Q: The target is HypA, a hydrogenase maturation nickel metallochaperone from the Terrabacteria group, and the site spans helices and nearby loop and strand residues. The binder is an antibody Fv.

Target: MHELAAAQDVLKVVLETAQAQRARRVTAISLKVGRLYAIDQIESLIAALASGTIAEGARLEIEAVPGPGLAVESLEVE

Starting design: VH: EVQLQQSGPELVKPGASVKVSCKASGYTFTDKAQYWVKQNHGESLEWIAYILLDTGYAFYNQKFQGKATVTLDKSSSTAFMHLNSLTSEDSAVYYCARFTRANNFWGQGTLVTVSA VL: QAVVTQESALTTSPGETVTLTCRSSTGAIDGVNSVNWVQEKPDHLFSGLIGVNFDRAPGVPARFSGSLTGDKAVLTITGAQTEDEAIYFCALTFLGYYVFGGGTKLTVL

Folding the sequences together gives this model.
């Protein structure tokens, strides 16, 4: 399922970025979500996959965009 | 803090099916996923599946595709795992589990014995 | 699929420091592969021990600590006690599922 693979890719980027900043927590993730993806499914998957990681409970801020892609725009960390 | 209460042991014949329940209680934090794990008598653990608690959508270890089906009844805070076409290789203890950032919570286990 | 490897058995004595290791076949364990440690006591009593960033689960004694060393995750028990006799599993997330090590049976004589 391409939403699962996309959510995994998002979290990999999020966790690698947070690790590079030596963050203890990720508190928010800002995403741009293209029209190829079901936004509700992306939200649910990211929330579930983040459980048990430093991104657990992070607020998801999603902007629907007309393009095909899915991208992490920014993070808030502690 | 989450408590996970599983259904009791099952003794069944080859070819039968079983349904294991896992009732969650005693917490206030929103959990996102619940896992099912098999413990073989040699002590090894294998993940079977996980289910998204807000949607009921389930994901399976390829090894258990077609063997296990997991479902969720939100109104009773109870998840279920159905195992079909049982053989002696399915005899094991089965757990539900949840993983958080700081902890992991396990049901008490459900022994399934498949005996000819 | 990834294989997560642990020592099958270790023996220690009360008061000793013991280290348990956890390795992944897919490469070094890093922050992306969040590591959890789980303790199993008789009869099939599973308890969370160490979470991500090596935080101890609530109620876990300070003698338990987690770390990364080289390519592997390590659980250290500093001053082992007889009640620490148990099986210890590491569990690695692969972002949507967990792979468990084979478990280390710790005997405290």
């Amino acid at each position: 399922m391409h939403e699962l693979a996309a959510a995994q890719d998002v979290l990999k980027v999020v966790l690698e970025t947070a690790q590079a900043q030596r963050a203890r927590r990720v508190t928010a993730i800002s995403l741009k979500v293209g029209r190829l993806y079901a936004i509700d499914q992306i939200e649910s998957l990211i929330a579930a996959l983040a459980s048990g990681t430093i991104a657990e409970g992070a607020r998801l801020e999603i902007e629907a965009v007309p393009g095909p892609g899915l991208a992490v725009e920014s993070l808030e960390v502690e | 803090e989450v408590q996970l209460q599983q259904s009791g042991p099952e003794l069944v014949k080859p070819g039968a099916s079983v349904k294991v329940s896992c009732k969650a209680s005693g917490y206030t934090f929103t959990d996102k996923a619940q896992y099912w794990v098999k413990q073989n008598h040699g002590e090894s653990l294998e993940w079977i599946a996980y289910i998204l608690l807000d949607t009921g959508y389930a994901f399976y270890n390829q090894k258990f595709q077609g063997k296990a089906t997991v479902t969720l009844d939100k109104s009773s805070s109870t998840a279920f795992m159905h195992l079909n076409s049982l053989t002696s290789e399915d005899s094991a203890v089965y757990y539900c589990a949840r993983f958080t950032r700081a902890n992991n919570f396990w049901g008490q286990g459900t022994l399934v014995t498949v005996s000819a | 699929q990834a294989v997560v490897t642990q020592e099958s058995a270790l023996t220690t004595s009360p008061g000793e420091t013991v280290t348990l290791t956890c390795r992944s076949s897919t490469g070094a364990i890093d922050g992306v592969n969040s590591v959890n440690w789980v303790q199993e006591k008789p009869d099939h009593l599973f308890s969370g021990l160490i979470g991500v960033n090596f935080d101890r689960a609530p109620g876990v004694p300070a003698r338990f600590s987690g770390s990364l060393t080289g390519d592997k995750a390590v659980l250290t028990i500093t001053g082992a006690q007889t009640e620490d006799e148990a099986i210890y599993f590491c569990a690695l997330t692969f972002l949507g599922y967990y792979v468990f090590g084979g478990g280390t049976k710790l005997t405290v004589l």

How do they meet?

A: Everything here is computed: the complexes are models, and the binding outcomes are predictions drawn from them. H: and L: mark the binder's heavy and light chains, numbered sequentially, and target residues have no prefix.

In CDR-H2, H:L52 and H:F59 cover a nonpolar patch around L45. In CDR-L3, H:L95 lies against L11 and K12, with a backbone hydrogen bond to Q8. H:R101 in CDR-H3 meets R25 and E56.

Q: What does the first step, H:A33G + H:F59M + L:G31E, do?

A: It is predicted to weaken binding, so the starting design remains the current lead. H:F59 touches M1, L4 and L45, whereas methionine rests on L49. In CDR-H1, H:G33 loses a faint contact with A48, while L:E31 in CDR-L1 settles against Q19. Losing the aromatic ring may outweigh the gains, including a salt bridge from L:D55 to R24, but no substitution is isolated.

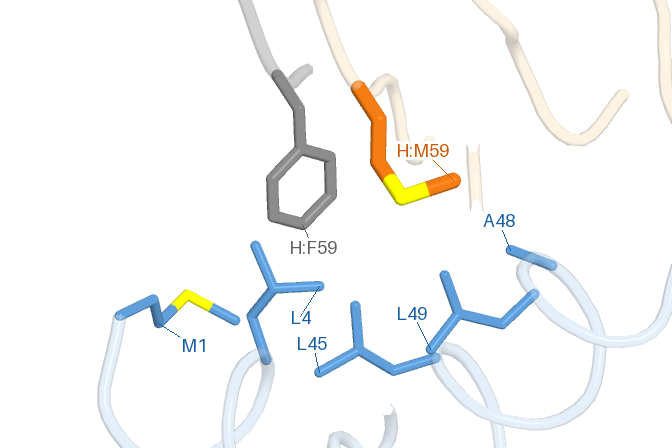
H:F59M near M1, L4, L45, A48 and L49, with the old side chain gray, the new one orange and target residues blue. Here and below, any dashes link polar atoms that lie close in one sampled model; the text goes by what most predictions agree on, which may be fewer bonds.

Q: What about L:L95T + L:Y98S, both in CDR-L3?

A: This is expected to be a much weaker binder. No reliable pose emerges, so the new contacts are unknown. Threonine is shorter and more polar than leucine and may cover L11 and K12 poorly, while serine removes a ring that grazes S51 and G52.

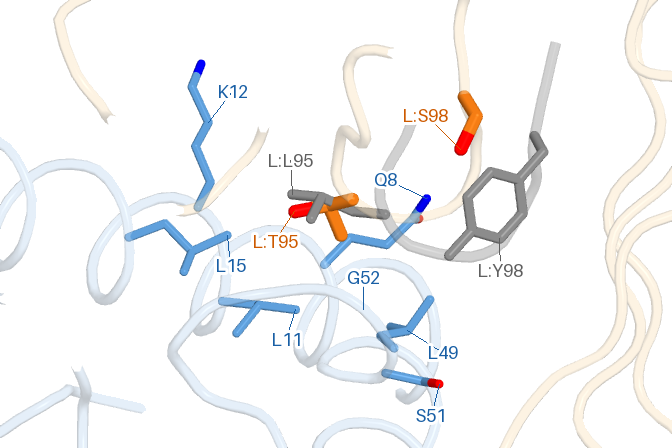
L:L95T + L:Y98S, shown with Q8, L11, K12, S51 and G52.

Q: And H:L52H + H:T55N, in CDR-H2?

A: The pair is predicted to strengthen binding and becomes the current lead. Histidine lies against A47 and A48, where leucine meets L45 and A48. Threonine only brushes S44, but asparagine's longer amide hydrogen-bonds to its backbone. Nearby, H:Y50 gains a hydrogen bond to the A48 backbone and H:Y57 reaches L45, though H:F59 leaves M1 and L4. The loop plausibly fits this helix better with polar groups that can engage its backbone.

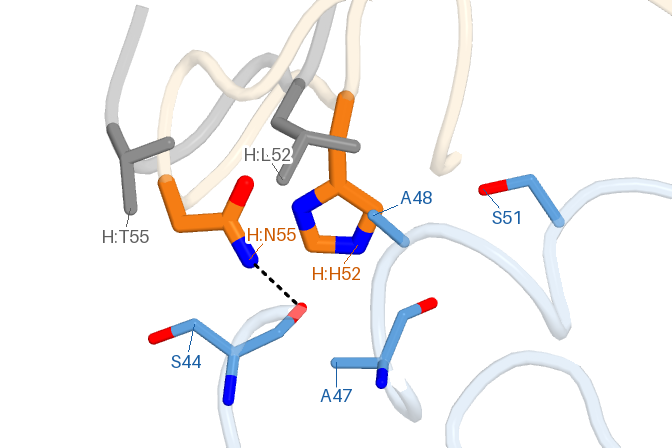
H:L52H + H:T55N beside S44, A47 and A48, with the old binder laid onto the new pose.

Q: How does H:Y57H + L:L95E compare?

A: Predicted binding weakens sharply, and the binder cannot be placed with confidence. In the current lead, H:Y57 in CDR-H2 covers S44 and L45, and histidine offers a smaller ring. Glutamate might pair with K12, but would also bring charge beside the nonpolar L11.

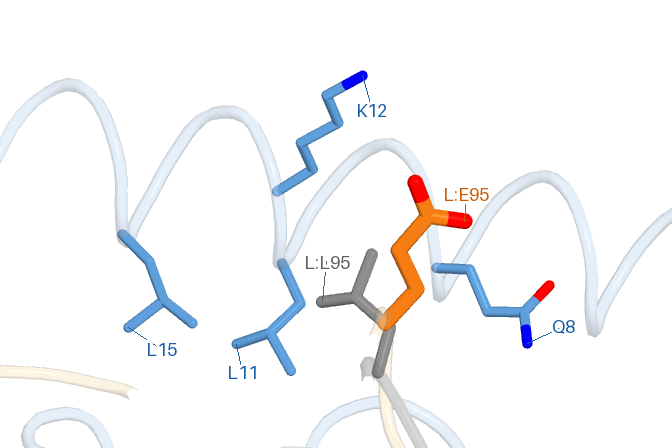
L:L95E with Q8, L11, K12 and L15.

Q: What follows from H:Y57F + L:D30G?

A: A weaker binder is expected. Without the hydroxyl, H:F57 keeps L45 but loses S44, suggesting that tyrosine's polar tip is useful. In CDR-L1, aspartate and glycine both just skim Q19, although glycine could loosen the loop.

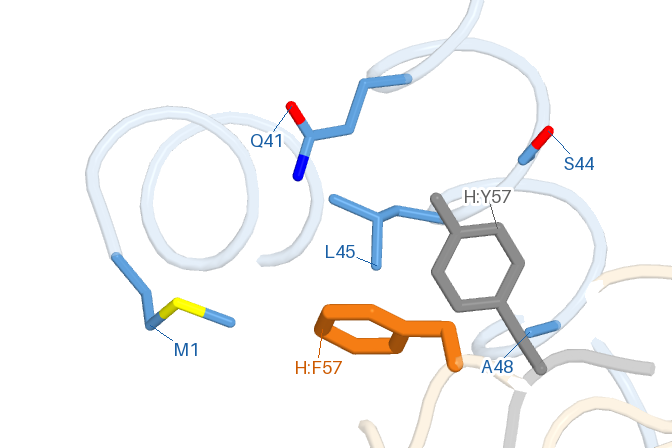
H:Y57F beside S44, L45 and A48.

Q: How about H:H52F + L:L95S?

A: This step is predicted to weaken binding greatly, and gives no dependable pose. Phenylalanine keeps a ring at the position facing A47 and A48 but lacks histidine's hydrogen-bonding nitrogens. Serine removes most of the nonpolar surface that meets L11 and K12. Either could be responsible.

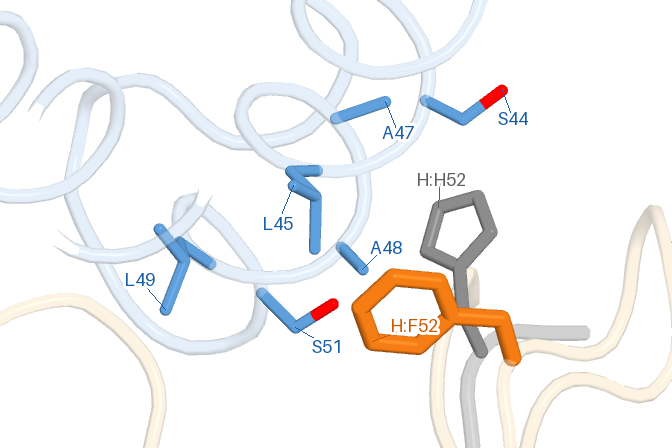
H:H52F near S44, A47 and A48, with the variant laid onto the earlier design's pose.

Q: What happens with H:K32D + H:Y57R?

A: The variant is expected to bind far more weakly, and its placement is uncertain. H:K32 in CDR-H1 only grazes S51, so its contacts say little about the charge reversal. Arginine replaces the ring over S44 and L45 with a flexible, charged chain, probably a poor match for that leucine.

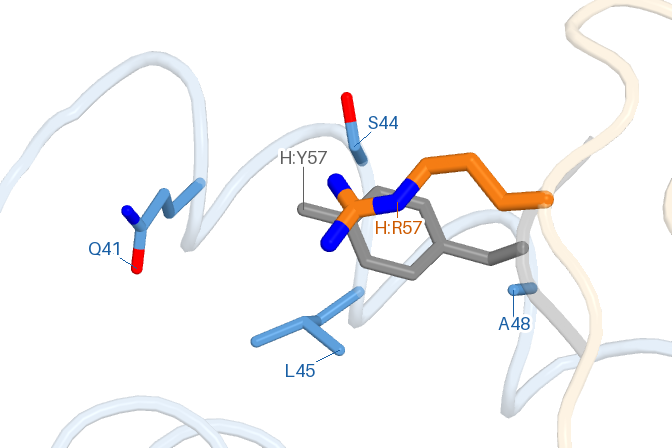
H:Y57R near Q41, S44 and L45, with the variant laid onto the earlier design's pose.

Q: And H:Y35I + H:Y57T + L:G96D?

A: Together they are predicted to weaken binding severely, with no trustworthy pose. Threonine may be too short to span S44 and L45. The other positions make only glancing contacts in the current lead, H:Y35 in CDR-H1 with S51 and G52, and L:G96 in CDR-L3 with L49. An aspartate next to that leucine could also be costly.

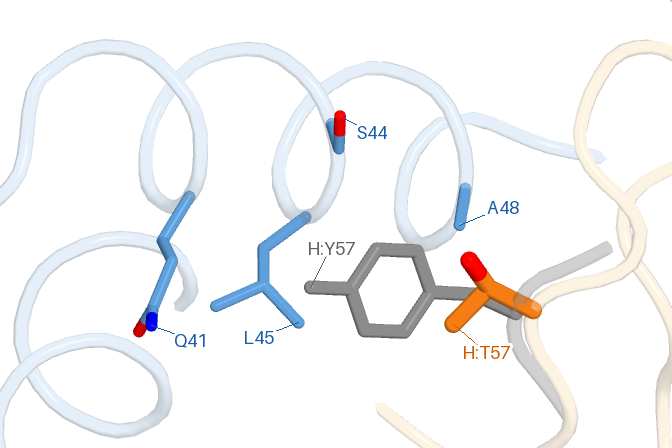
H:Y57T near S44, L45 and A48, with the variant laid onto the earlier design's pose.

Q: Where does H:F59M + L:V32L leave things?

A: It is expected to be a weaker binder, so the current lead from step three stands. Methionine touches L4 in place of A48 and L49. In CDR-L1, leucine meets K12, where valine lies against L15 and E16. H:Y50 and H:N55 lose their hydrogen bonds to the target backbone, and new ones from H:H52 and H:K32 apparently do not compensate.

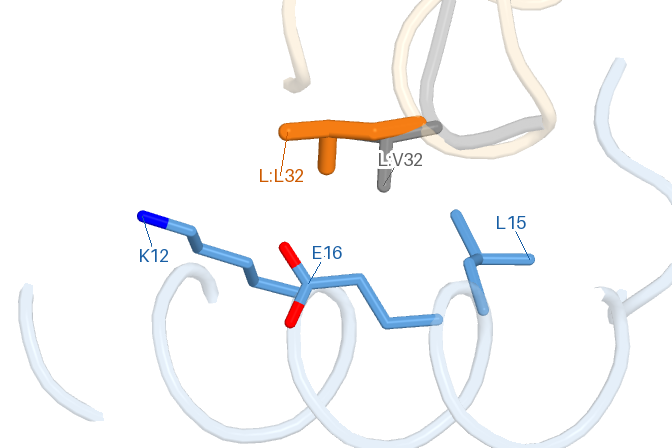
L:V32L with K12, L15 and E16.

Q: What is the outcome of H:Y57N + L:G31T + L:L95Y?

A: Much weaker binding is predicted. Asparagine lets go of S44 and L45, and threonine loses the backbone hydrogen bond between L:G31 and Q19. Tyrosine still covers L11 and K12, but the backbone bond to Q8 disappears, perhaps because the bulkier ring displaces the loop.

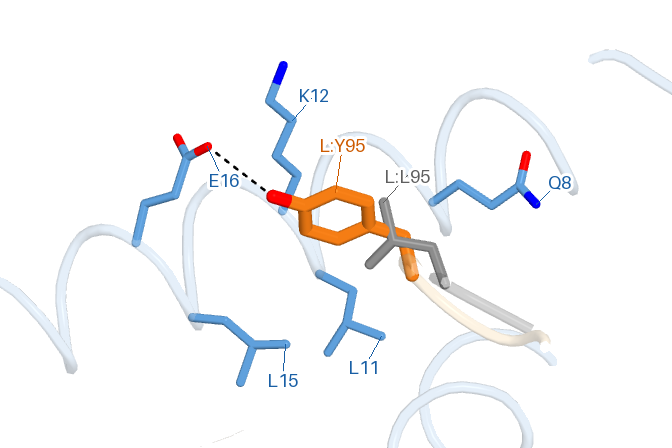
L:L95Y among Q8, L11, K12, L15 and E16.

Q: How does H:Y35D + L:L95I fare?

A: It is expected to be a far weaker binder, and the model settles on no convincing pose. Isoleucine stays nonpolar but branches closer to the backbone, which might disturb the fit at Q8, L11 and K12. Equally, aspartate swaps a ring near S51 and G52 for a charge with no obvious partner.

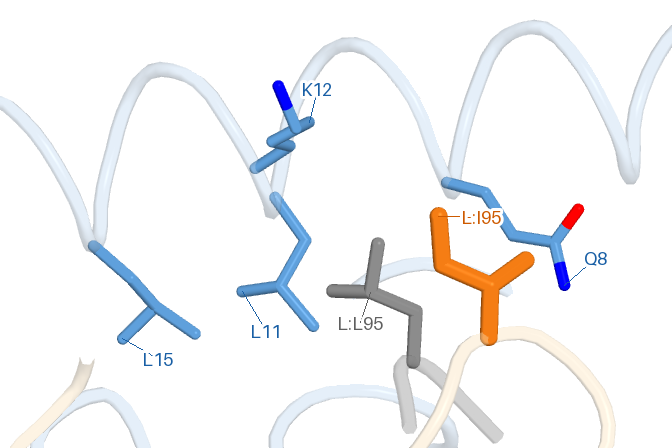
L:L95I near Q8, L11 and K12, with the variant laid onto the earlier design's pose.

Q: What about H:F99W + L:G96T?

A: The pair is predicted to weaken binding markedly, leaving the pose unresolved. H:F99 in CDR-H3 lightly touches G52 and E56, as L:G96 does L49. Both substitutions add bulk, so crowding or altered loop shape is possible, but these slight contacts do not settle the cause.

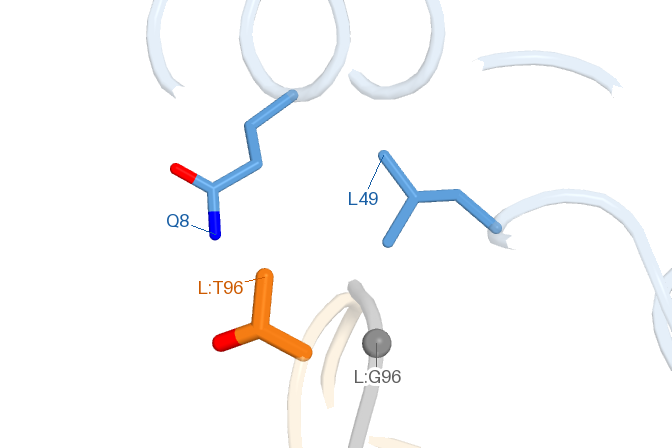
L:G96T with Q8 and L49.

Q: And H:F29Y + H:D31Y + H:R101Y?

A: This is expected to be a stronger binder, and it becomes the current lead. H:R101 holds a positive charge close to R25. Tyrosine keeps the contact with R25 and I54 and hydrogen-bonds to R25, plausibly turning repulsion into attraction. In CDR-H1, H:Y29 has no persistent target contact and H:Y31 only brushes E56, like the residues they replace. They may still contribute, since neighboring H:K32 gains a backbone hydrogen bond to E56.

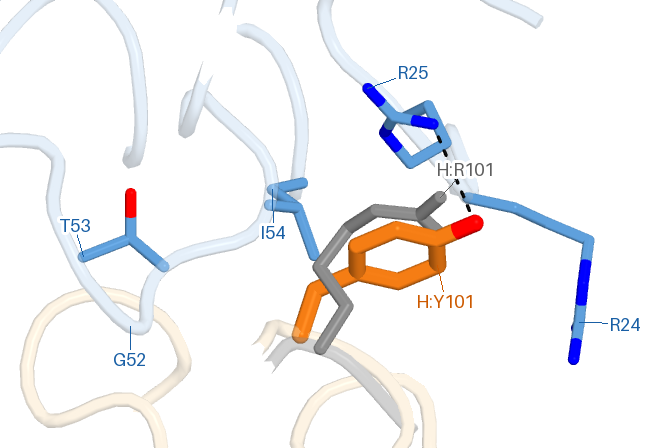
H:R101Y beside R24, R25, T53 and I54.

Q: What does L:G31A + L:Y98S do?

A: It is predicted to weaken binding substantially. Alanine preserves the backbone bond to Q19 and adds contact with L15 and Q19. Serine, however, loses the hydrogen bond from L:Y98 to the S51 backbone, and heavy-chain contacts with S51, I54 and E56 also drop away. L:Y98S is the likelier cause, consistent with step two, though it never appears alone.

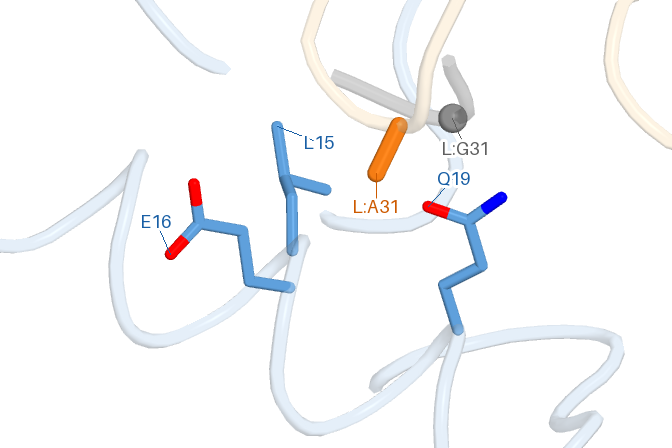
L:G31A with L15, E16 and Q19.

Q: How does H:H52Y + H:Y101E turn out?

A: A much weaker binder is expected. Glutamate forms a salt bridge with R25 but gives up the ring's snug fit against R25 and I54. H:Y52 still meets A47 and A48, while the H:K32 bond to E56 and the H:Y50 contact with S51 vanish. Charge pairing may be a poor trade for aromatic packing, though the larger ring at H:52 could share the blame.

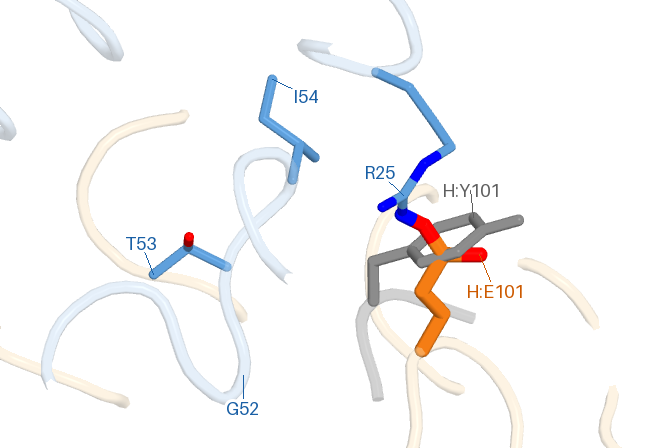
H:Y101E beside R25, G52, T53 and I54.

Q: What comes of H:K32S + H:F99I?

A: These substitutions are predicted to strengthen binding and are carried forward. Serine gives up lysine's packing and backbone bond with E56, only skimming S51 and E56. Isoleucine grazes G52 and E56 much as phenylalanine does. The gains lie elsewhere: H:Y29 now rests against E56 and hydrogen-bonds to it, and H:Y31 meets G57. Smaller side chains may let these tyrosines settle in, outweighing lost contacts with S51, I54 and L15.

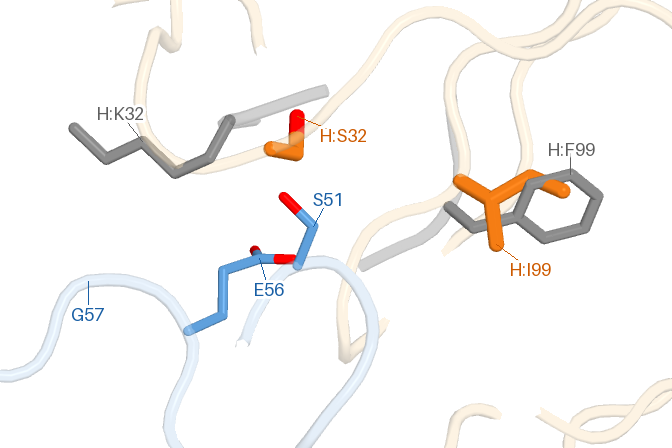
H:K32S + H:F99I with S51, E56 and G57.

Q: Which design is best overall?

A: The one carrying H:F29Y + H:D31Y + H:K32S + H:L52H + H:T55N + H:F99I + H:R101Y, with the light chain unchanged. It is expected to be a far stronger binder than the start, and its interface is modeled with confidence.

Final design: VH: EVQLQQSGPELVKPGASVKVSCKASGYTYTYSAQYWVKQNHGESLEWIAYIHLDNGYAFYNQKFQGKATVTLDKSSSTAFMHLNSLTSEDSAVYYCARITYANNFWGQGTLVTVSA VL: QAVVTQESALTTSPGETVTLTCRSSTGAIDGVNSVNWVQEKPDHLFSGLIGVNFDRAPGVPARFSGSLTGDKAVLTITGAQTEDEAIYFCALTFLGYYVFGGGTKLTVL

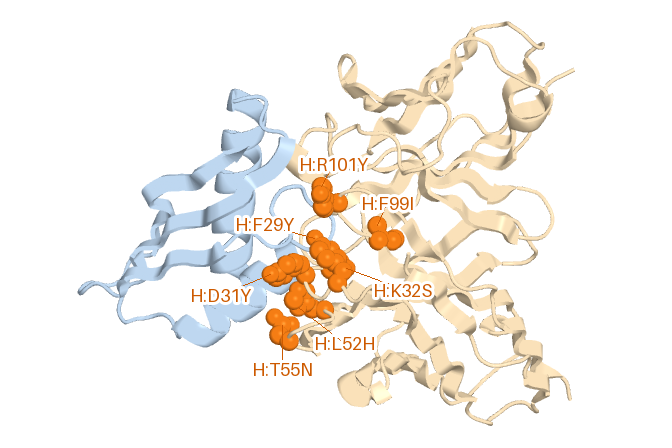
The whole final complex, with the target pale blue, the binder pale orange and side chains that differ from the start as orange spheres.

Q: So what does this target want from a binder?

A: Along the helix from S44 to L49, the predictions favor aromatic cover combined with hydrogen bonds to the target backbone. H:Y57 and H:F59 supply the rings, while H:Y50, H:H52 and H:N55 bond to A48, A47 and S44 respectively. Beside R25, they favor a neutral, hydrogen-bonding ring at H:101. Near E56 and G57, they favor tyrosines at H:29 and H:31, with smaller residues at H:32 and H:99.

On the light chain, they favor keeping leucine at L:95 against L11 and K12, valine at L:32 and tyrosine at L:98. L:V52 adds nonpolar contact around T53, and L:D55 pairs with R24.

The predictions argue against replacing L:L95 or H:Y57, even conservatively, and against methionine at H:59 or either charge at H:101. Because every step combines substitutions, these preferences for individual positions remain inferences.